# Redesigning a nanobody against a DUF4325 domain-containing protein

The target is a DUF4325 domain-containing protein from unclassified Elusimicrobiota.

Target sequence: MTDNNDTAARISIREVCGDAPLTGTSGIKIHKLIVSHWAASKSVEVDFAKVRPSPTFLHEAIGRLIGQFPKAEIVAKLRLSGLSALDKKTLNGIVVNQYHALVNAEKLKNRPRIIPKLKE

Starting nanobody, numbered sequentially along the chain: QVQLQESGGGLVQAGGSLRLSCKASGITDIPDIMTWYRQAPGKERELVALIVGDDGTVTVDSVKGRFTISRDNVQNTVYLEMNNLKPEDTAVYYCNADDWYSGAEYWGQGTQVTVSS

Predicted structure:
């Protein structure tokens, strides 16, 4: 069966991580794959079927994107599937915490700033 | 087809209050992430408040303590309660819905809020 890469890339957590614990290190691996596909102008579906992600995994894989990319870009380029209701609730809490942190950082950015000059 | 419709805007004196509503139609479940943005003349659109799930709320510091976001899942409506309004709150307020599971994003057409001094 040939994948149709014209629309989206798919990341199966089960296939990428195998038997490895779904923790911080595994989360970083998934994060890097997502960003790599986005850099190649592909949207990404992340499939959580048949896995038990920890809160730390969800934070590192998905939550960290919020601090790095605009909300509209994440929505346009990311789909999540196969999350249980409990894991979705955990992810929602992570999302709230990340946006709370981003909003506080935006307040700090609103102080008058010295624009960094380019260095060699 | 999903539609978001804002209402509740208008002209109000400084110090006054308004409650904005964003009613979602054409959908059985409102998306988990609902956001209010605003755009003042000559400025970029900025996030004001968001709600994730039933009660996870974030508000920007410039309106903290004055604005409250909430949702009513029976009415499929998200609210922005705005108190102690200031002239700098004058803007078009937009409702936005994000669904990471379907990859869909929806916008309302906006409602004008004008705060006179």
């Amino acid at each position: 069966m040939t994948d149709n890469n014209d629309t989206a890339a798919r990341i199966s957590i089960r296939e990428v991580c195998g038997d490895a614990p779904l923790t911080g290190t595994s989360g970083i691996k998934i994060h890097k794959l997502i960003v790599s596909h986005w850099a190649a102008s592909k949207s990404v579906e992340v499939d959580f079927a048949k896995v038990r992600p920890s809160p730390t995994f969800l934070h590192e894989a998905i939550g960290r994107l919020i601090g790095q990319f605009p909300k509209a870009e994440i929505v346009a380029k990311l789909r999540l599937s196969g999350l249980s209701a409990l894991d979705k609730k955990t992810l929602n809490g992570i999302v709230v915490n990340q946006y709370h942190a981003l909003v506080n950082a935006e307040k700090l950015k609103n102080r008058p700033r010295i624009i960094p000059k380019l260095k060699e | 087809q999903v539609q978001l419709q804002e209402s509740g805007g208008g002209l109000v004196q400084a110090g006054g209050s308004l409650r904005l509503s964003c009613k979602a139609s054409g959908i059985t479940d409102i998306p988990d992430i609902m956001t209010w943005y605003r755009q003042a003349p000559g400025k970029e659109r900025e996030l004001v408040a968001l709600i994730v799930g039933d009660d996870g709320t974030v508000t920007v510091d410039s309106v903290k303590g004055r604005f409250t976001i909430s949702r009513d899942n029976v009415q499929n409506t998200v609210y922005l309660e705005m108190n102690n309004l200031k002239p700098e709150d004058t803007a078009v307020y937009y409702c936005n819905a994000d669904d990471w599971y379907s990859g869909a994003e929806y916008w309302g057409q906006g409602t004008q809020v004008t705060v006179s001094s």

All structures and binding changes here are computed predictions, not measurements.

## Asp98→Ser

Asp98→Ser, in CDR3, is predicted to be helpful, and this mutant becomes the incumbent, the design that further replacements build on. Aspartate forms a salt bridge with the target's Lys71. Serine instead hydrogen-bonds to that lysine through both side chain and backbone, while staying against target Val75. Binder Ile33, Trp100 and Tyr101 also gain packing, so a closer fit may outweigh the lost charge pair.

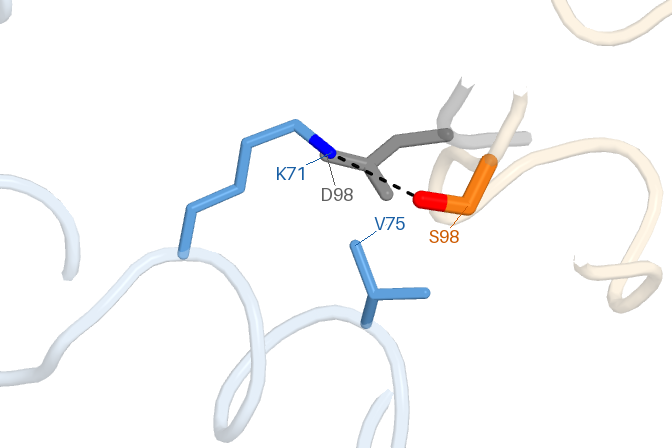
Asp98→Ser beside target Lys71 and Val75, with the old side chain gray, the new one orange and target residues blue. Only one of the repeated predictions is pictured each time, with dashes for its possible hydrogen bonds; a bond that most other predictions lack is treated as absent in the text.

## Gly56→Lys

The CDR2 replacement Gly56→Lys gives a poorer predicted binder. Lysine rests against target Val96, which glycine only grazes. However, binder Val58 loses its own contact with that valine, and binder Asp32 loses a salt bridge to target Lys88. The local gain apparently doesn't cover the losses.

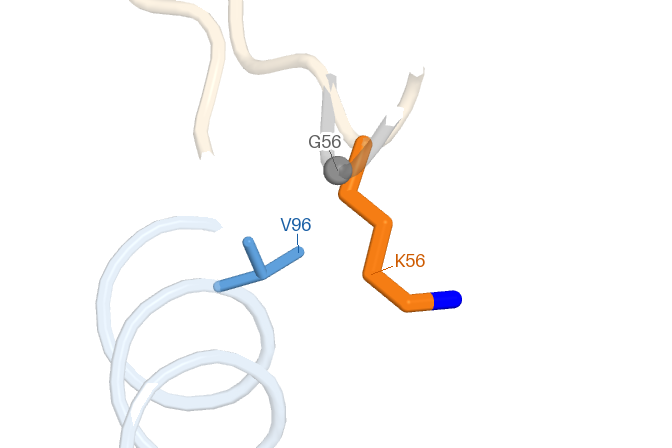
Gly56→Lys next to target Val96.

## Ser102→Asp

Ser102→Asp, in CDR3, is predicted to be harmful. Serine has only faint contact with target Arg79. An acid might seem a natural partner for arginine, but aspartate makes a backbone hydrogen bond and no salt bridge. Meanwhile, binder Asp32 loses its bridge to target Lys88, and binder Ser98 its backbone bond to target Lys71.

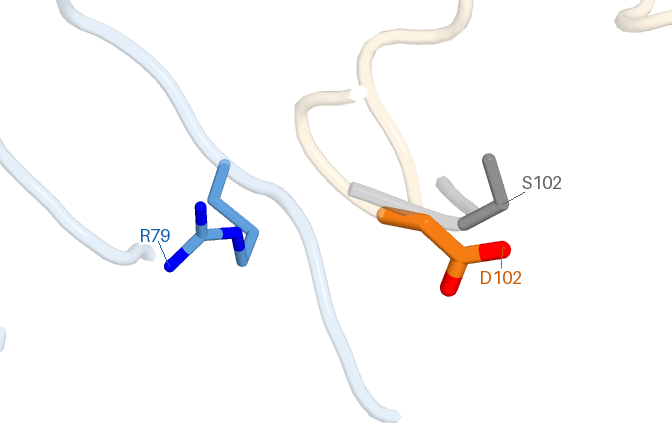
Ser102→Asp with target Arg79.

## Asp32→Asn/Gly56→Lys

The Asp32→Asn/Gly56→Lys mutant is a poorer predicted binder than the incumbent. In CDR1, Asp32 pairs with target Lys88 and hydrogen-bonds to target Asn92, and neutral asparagine keeps neither interaction. The new lysine again lies against target Val96. Removing a working charge is a plausible cost, though Gly56→Lys is also unfavorable alone.

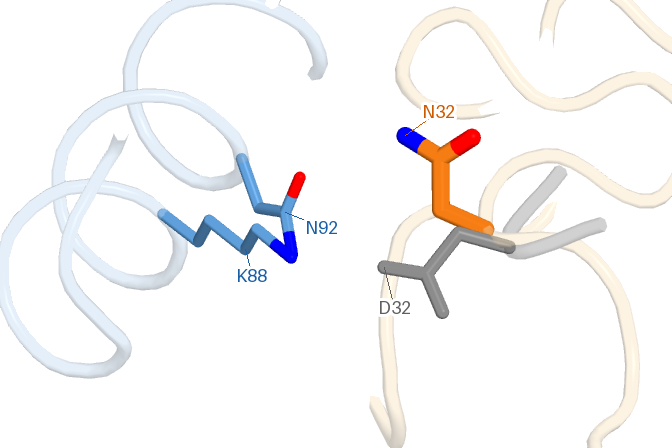
Asp32→Asn near target Lys88 and Asn92.

## Asp32→Tyr/Tyr101→Gln

Asp32→Tyr/Tyr101→Gln is predicted to be very harmful. In CDR3, Tyr101 nestles among target Leu80, Leu83, Lys88 and Leu91 and hydrogen-bonds to Asn92. Glutamine, smaller and more polar, hardly engages this leucine-rich patch. Tyrosine at binder position 32 gives up aspartate's polar bonds and finds no lasting partner, so either replacement could be costly.

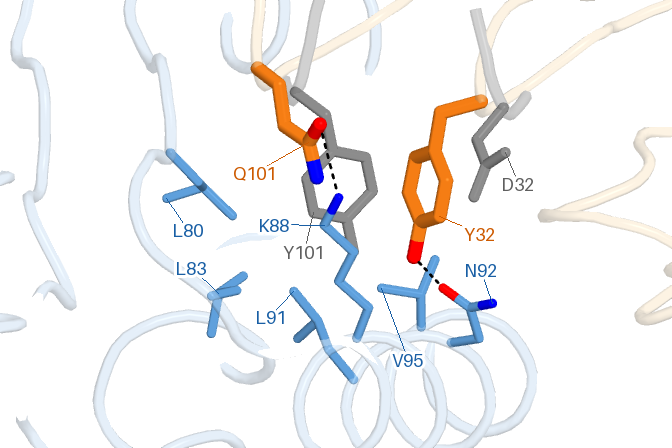
Tyr101→Gln and Asp32→Tyr with target Leu80, Leu83, Lys88, Leu91, Asn92 and Val95.

## Trp100→Ile/Ser102→Arg

Trp100→Ile/Ser102→Arg, both in CDR3, yields a better predicted binder and the new incumbent. Tryptophan covers a broad hydrophobic patch, including target Ile66, Ile74 and Val95, whereas isoleucine makes only light contacts. Arginine, like serine, just brushes target Arg79.

The backbone hydrogen bond with target Leu80 passes from binder position 100 to Tyr101, suggesting that the loop resettles. Binder Asp32 also loses its salt bridge. The contacts don't readily explain the gain, and neither replacement can be credited alone.

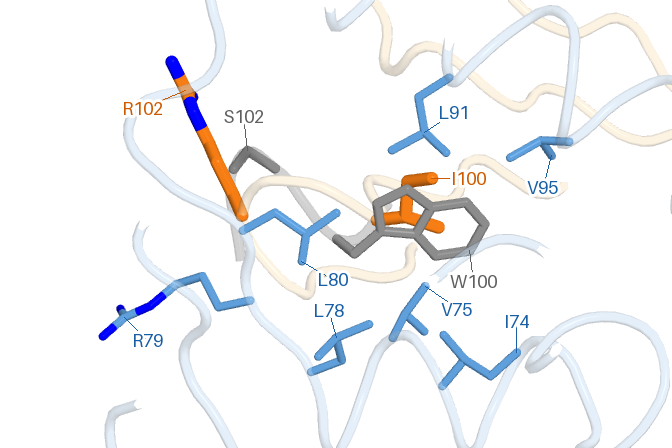
Trp100→Ile/Ser102→Arg with target Ile74, Val75, Leu78, Arg79, Leu80, Leu91 and Val95.

## Gly103→Leu

With Gly103→Leu in CDR3, the nanobody is a much poorer predicted binder. Glycine skims target Val75, Leu78 and Arg79, while leucine leans on that arginine. The backbone bond with target Leu80 shifts back to binder Ile100, and binder Glu105 loses a salt bridge to target Lys71. The loop may need glycine's small size or flexibility here.

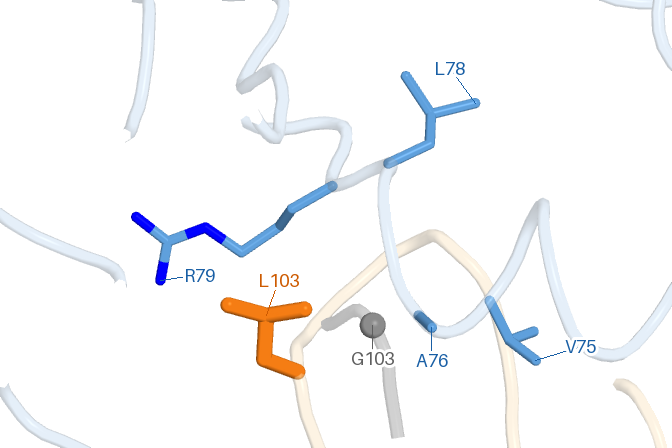
Gly103→Leu beside target Val75, Ala76, Leu78 and Arg79.

## Asp29→Glu/Gly56→Lys/Ala104→Leu

The combination Asp29→Glu/Gly56→Lys/Ala104→Leu is predicted to be harmful. Neither acid at CDR1 position 29 holds a target contact, and CDR3 position 104 only grazes target Val75 as alanine or leucine. Lysine adds packing against target Gly93 and Val96, but binder Ser98 fits less closely against target Lys71. No clear culprit emerges.

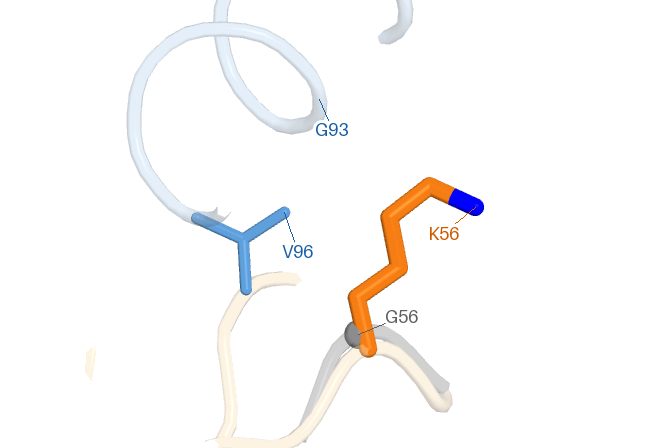
Gly56→Lys with target Gly93 and Val96.

## Gly56→Lys/Ala104→Leu

Gly56→Lys/Ala104→Leu makes a poorer predicted binder, so the preceding setback doesn't require the change at position 29. Lysine again reaches target Gly93 and Val96, and leucine stays at the fringe of target Val75. Nothing is lost elsewhere, which leaves the result unexplained by contacts.

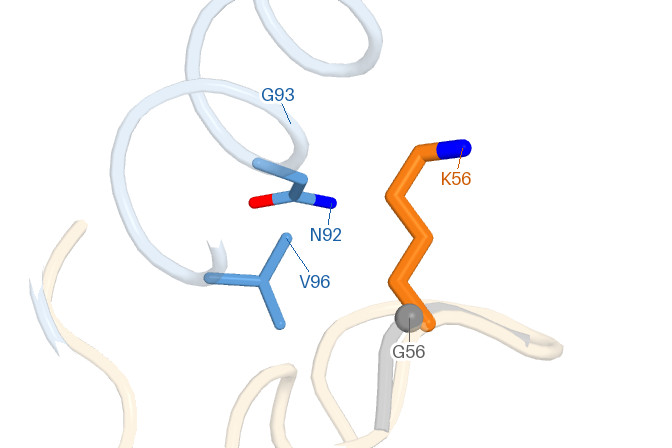
Gly56→Lys near target Asn92, Gly93 and Val96.

## Tyr101→Phe

Tyr101→Phe, which removes just a hydroxyl, is predicted to be harmful. The ring still sits among target Leu80, Leu83, Lys88 and Leu91, but the hydrogen bonds to target Asn92 and to the backbone of Lys88 disappear. Tyrosine thus seems to do two jobs, covering a hydrophobic patch and bonding to its polar rim.

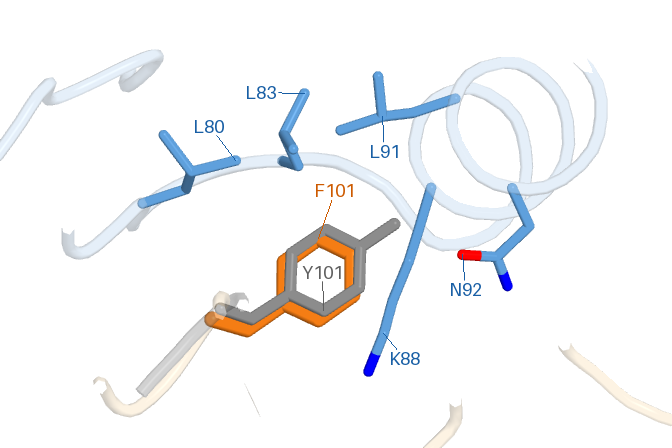
Tyr101→Phe among target Leu80, Leu83, Lys88, Leu91 and Asn92.

## Asp32→Glu/Gly56→Ala/Gly103→Arg

The Asp32→Glu/Gly56→Ala/Gly103→Arg mutant is a far poorer predicted binder. Each position starts with only marginal contact and gains more. Glutamate hydrogen-bonds to target Asn92, alanine meets target Val96, and arginine bonds to target Ser43 while lying along Ala76, Lys77 and Leu78.

Yet binder Tyr101 loses its backbone bond with target Leu80, as it does with Gly103→Leu. Bulk at position 103 may again disturb the loop, although this mutant doesn't isolate that effect.

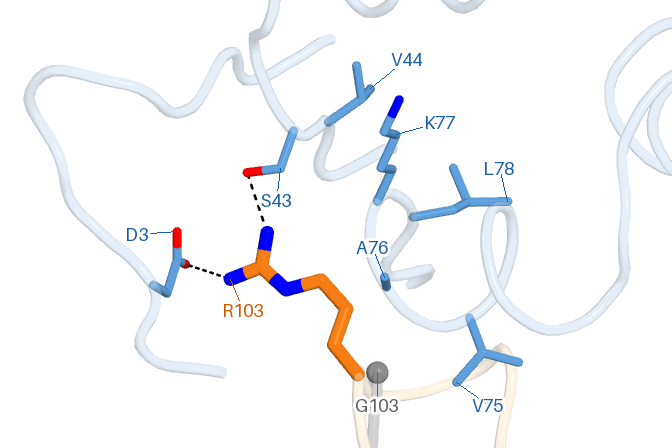
Gly103→Arg with target residues including Ser43, Ala76, Lys77 and Leu78.

## Ile33→His/Glu105→Asp

Ile33→His/Glu105→Asp is predicted to be strongly harmful. Both original residues engage target Lys71, Ile33 in CDR1 by packing and Glu105 in CDR3 by a salt bridge. Histidine loses that packing. Aspartate keeps the charge but is apparently too short, losing both the bridge and glutamate's contacts with target Ala72 and Val75.

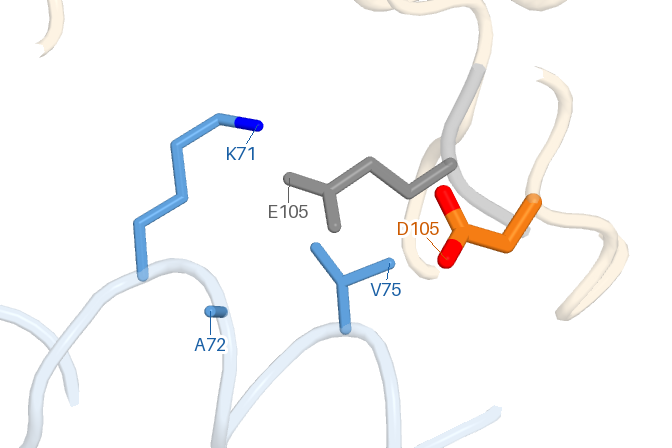
Glu105→Asp with target Lys71, Ala72 and Val75.

## Gly56→Asn/Asn96→Ile

Introducing Gly56→Asn/Asn96→Ile produces a poorer predicted binder. The new asparagine firms up contact with target Val96. At the base of CDR3, however, isoleucine's nonpolar side chain cannot reproduce the hydrogen bond from Asn96 to target Lys71. Depriving that lysine of a polar partner may contribute.

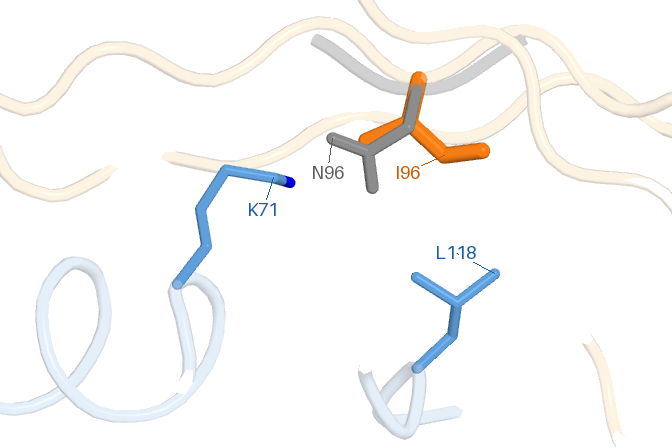
Asn96→Ile with target Lys71 and Leu118.

## Asp32→Leu

Asp32→Leu is predicted to be harmful. In this incumbent, aspartate makes only glancing contact with target Asn92. Leucine presses against it but offers its amide no hydrogen bond, probably a poor chemical match. Binder Glu105 also loses its salt bridge to target Lys71.

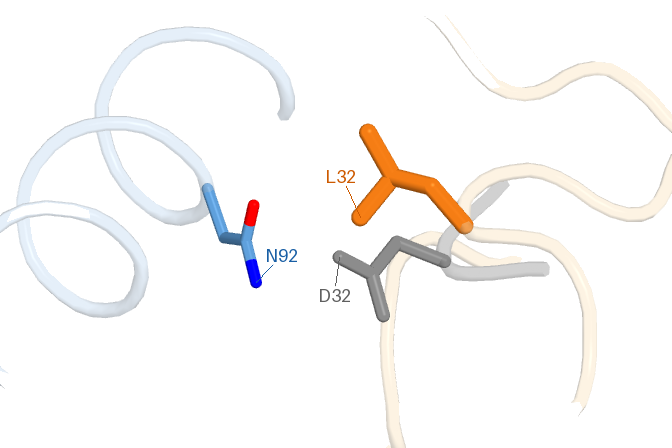
Asp32→Leu beside target Asn92.

## Ile33→Gln/Tyr101→His

Ile33→Gln/Tyr101→His leaves the nanobody a much poorer predicted binder. Glutamine preserves isoleucine's packing against target Lys71. Histidine stays against target Lys88 but loses tyrosine's hydrogen bonds and its contacts with target Leu80, Leu83 and Leu91. A smaller, more polar ring probably suits those leucines badly, though a cost from the glutamine can't be excluded.

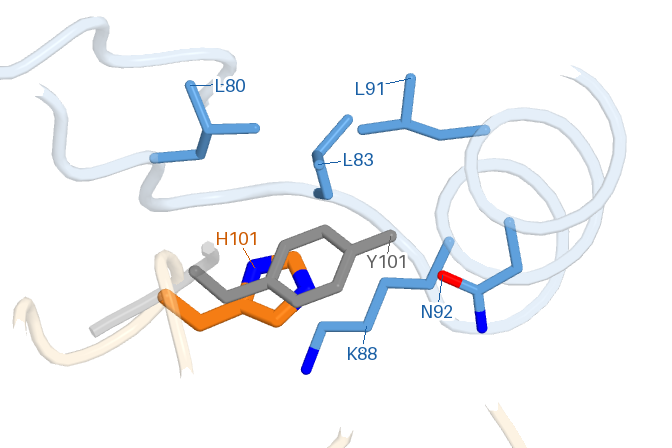
Tyr101→His with target Leu80, Leu83, Lys88, Leu91 and Asn92.

## Asp32→Asn/Gly56→Lys/Ala104→Leu

Asp32→Asn/Gly56→Lys/Ala104→Leu is a better predicted binder and takes over as the incumbent. Asparagine turns a faint contact with target Asn92 into a hydrogen bond, lysine rests on target Gly93 and Val96, and leucine remains peripheral. Binder Ile100 settles against target Leu80 and Leu91, although binder Glu105 loses its salt bridge.

Since Gly56→Lys/Ala104→Leu is unfavorable on the same parent, Asp32→Asn makes the difference in this combination. The earlier Asp32→Asn/Gly56→Lys mutant sacrifices a salt bridge to target Lys88. Here that bridge is already gone, which may make the charge cheaper to remove.

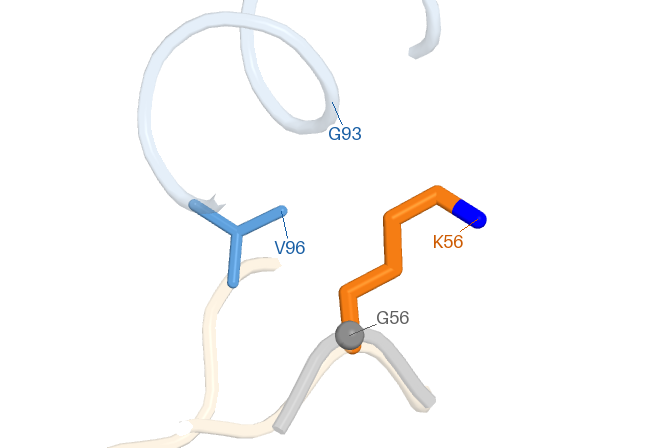
Gly56→Lys alongside target Gly93 and Val96.

## Val52→Met/Gly53→Ser

The CDR2 pair Val52→Met/Gly53→Ser is predicted to be very harmful. Methionine meets target Asn92, Val95 and Val96 just as valine does, and serine, like glycine, only skims Asn92. The losses lie in CDR3, where Ser98, Ile100 and Glu105 give up packing against target Lys71, Leu91 and Val75, respectively. Extra bulk at either position may nudge the nanobody out of its close fit.

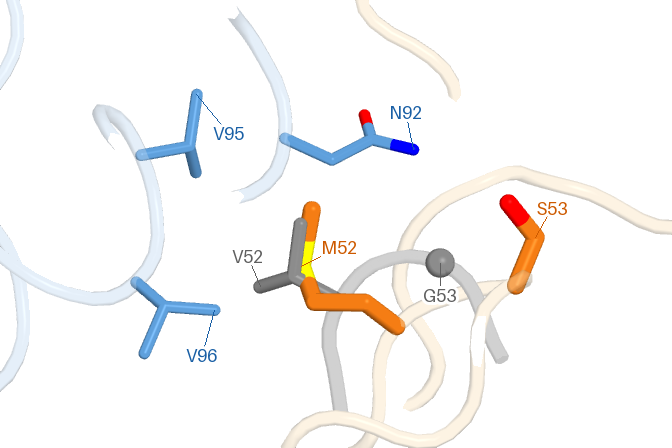
Val52→Met/Gly53→Ser with target Asn92, Val95 and Val96.

## Asp32→Asn/Gly56→Lys/Asp98→Ser/Trp100→Ile/Ser102→Arg/Ala104→Leu

The best design overall combines Asp98→Ser, Trp100→Ile/Ser102→Arg and Asp32→Asn/Gly56→Lys/Ala104→Leu. It is a far better predicted binder than the starting nanobody, and its interface is modelled with confidence.

Final sequence: QVQLQESGGGLVQAGGSLRLSCKASGITDIPNIMTWYRQAPGKERELVALIVGDDKTVTVDSVKGRFTISRDNVQNTVYLEMNNLKPEDTAVYYCNASDIYRGLEYWGQGTQVTVSS

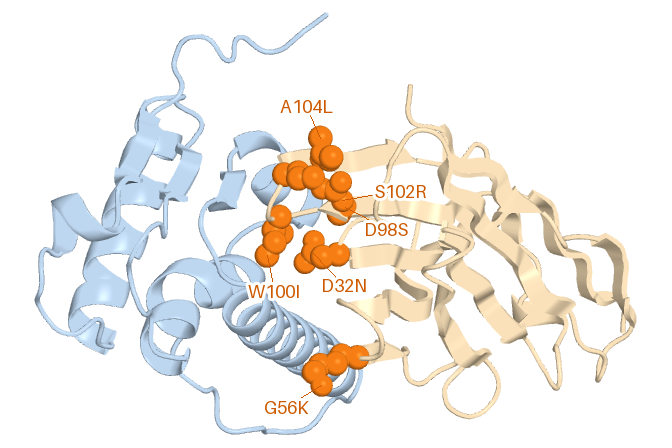
The whole final complex, with the target pale blue, the binder pale orange and the side chains that differ from the start as orange spheres.

## What this target wants from a binder

The predictions most clearly favor tyrosine at binder position 101, with its ring against target Leu80, Leu83 and Leu91 and its hydroxyl available for hydrogen bonds. Even phenylalanine falls short. Nearby, they favor Ile100 together with Arg102, and glycine at 103.

Around target Lys71, the preferred arrangement uses neutral hydrogen-bonding side chains at binder Tyr37, Asn96 and Ser98, with packing from Ile33. Binder Glu105 has the length to reach target Ala72 and Val75.

Along the target helix from Asn92 to Val103, the modelled interface relies on hydrophobic binder Leu50, Val52 and Val58, while binder Asp61 pairs with target Lys107 beyond them. Asparagine at binder position 32 supplies a hydrogen bond to target Asn92, but is favored only in the setting of Lys56, Leu104 and the revised CDR3.

The predictions argue against replacing binder Tyr101, putting bulk at 103 or enlarging 52 and 53 together, and against leucine at 32 or aspartate at 102. Extra contact at one position is a poor guide here, since it often comes with losses elsewhere in the interface.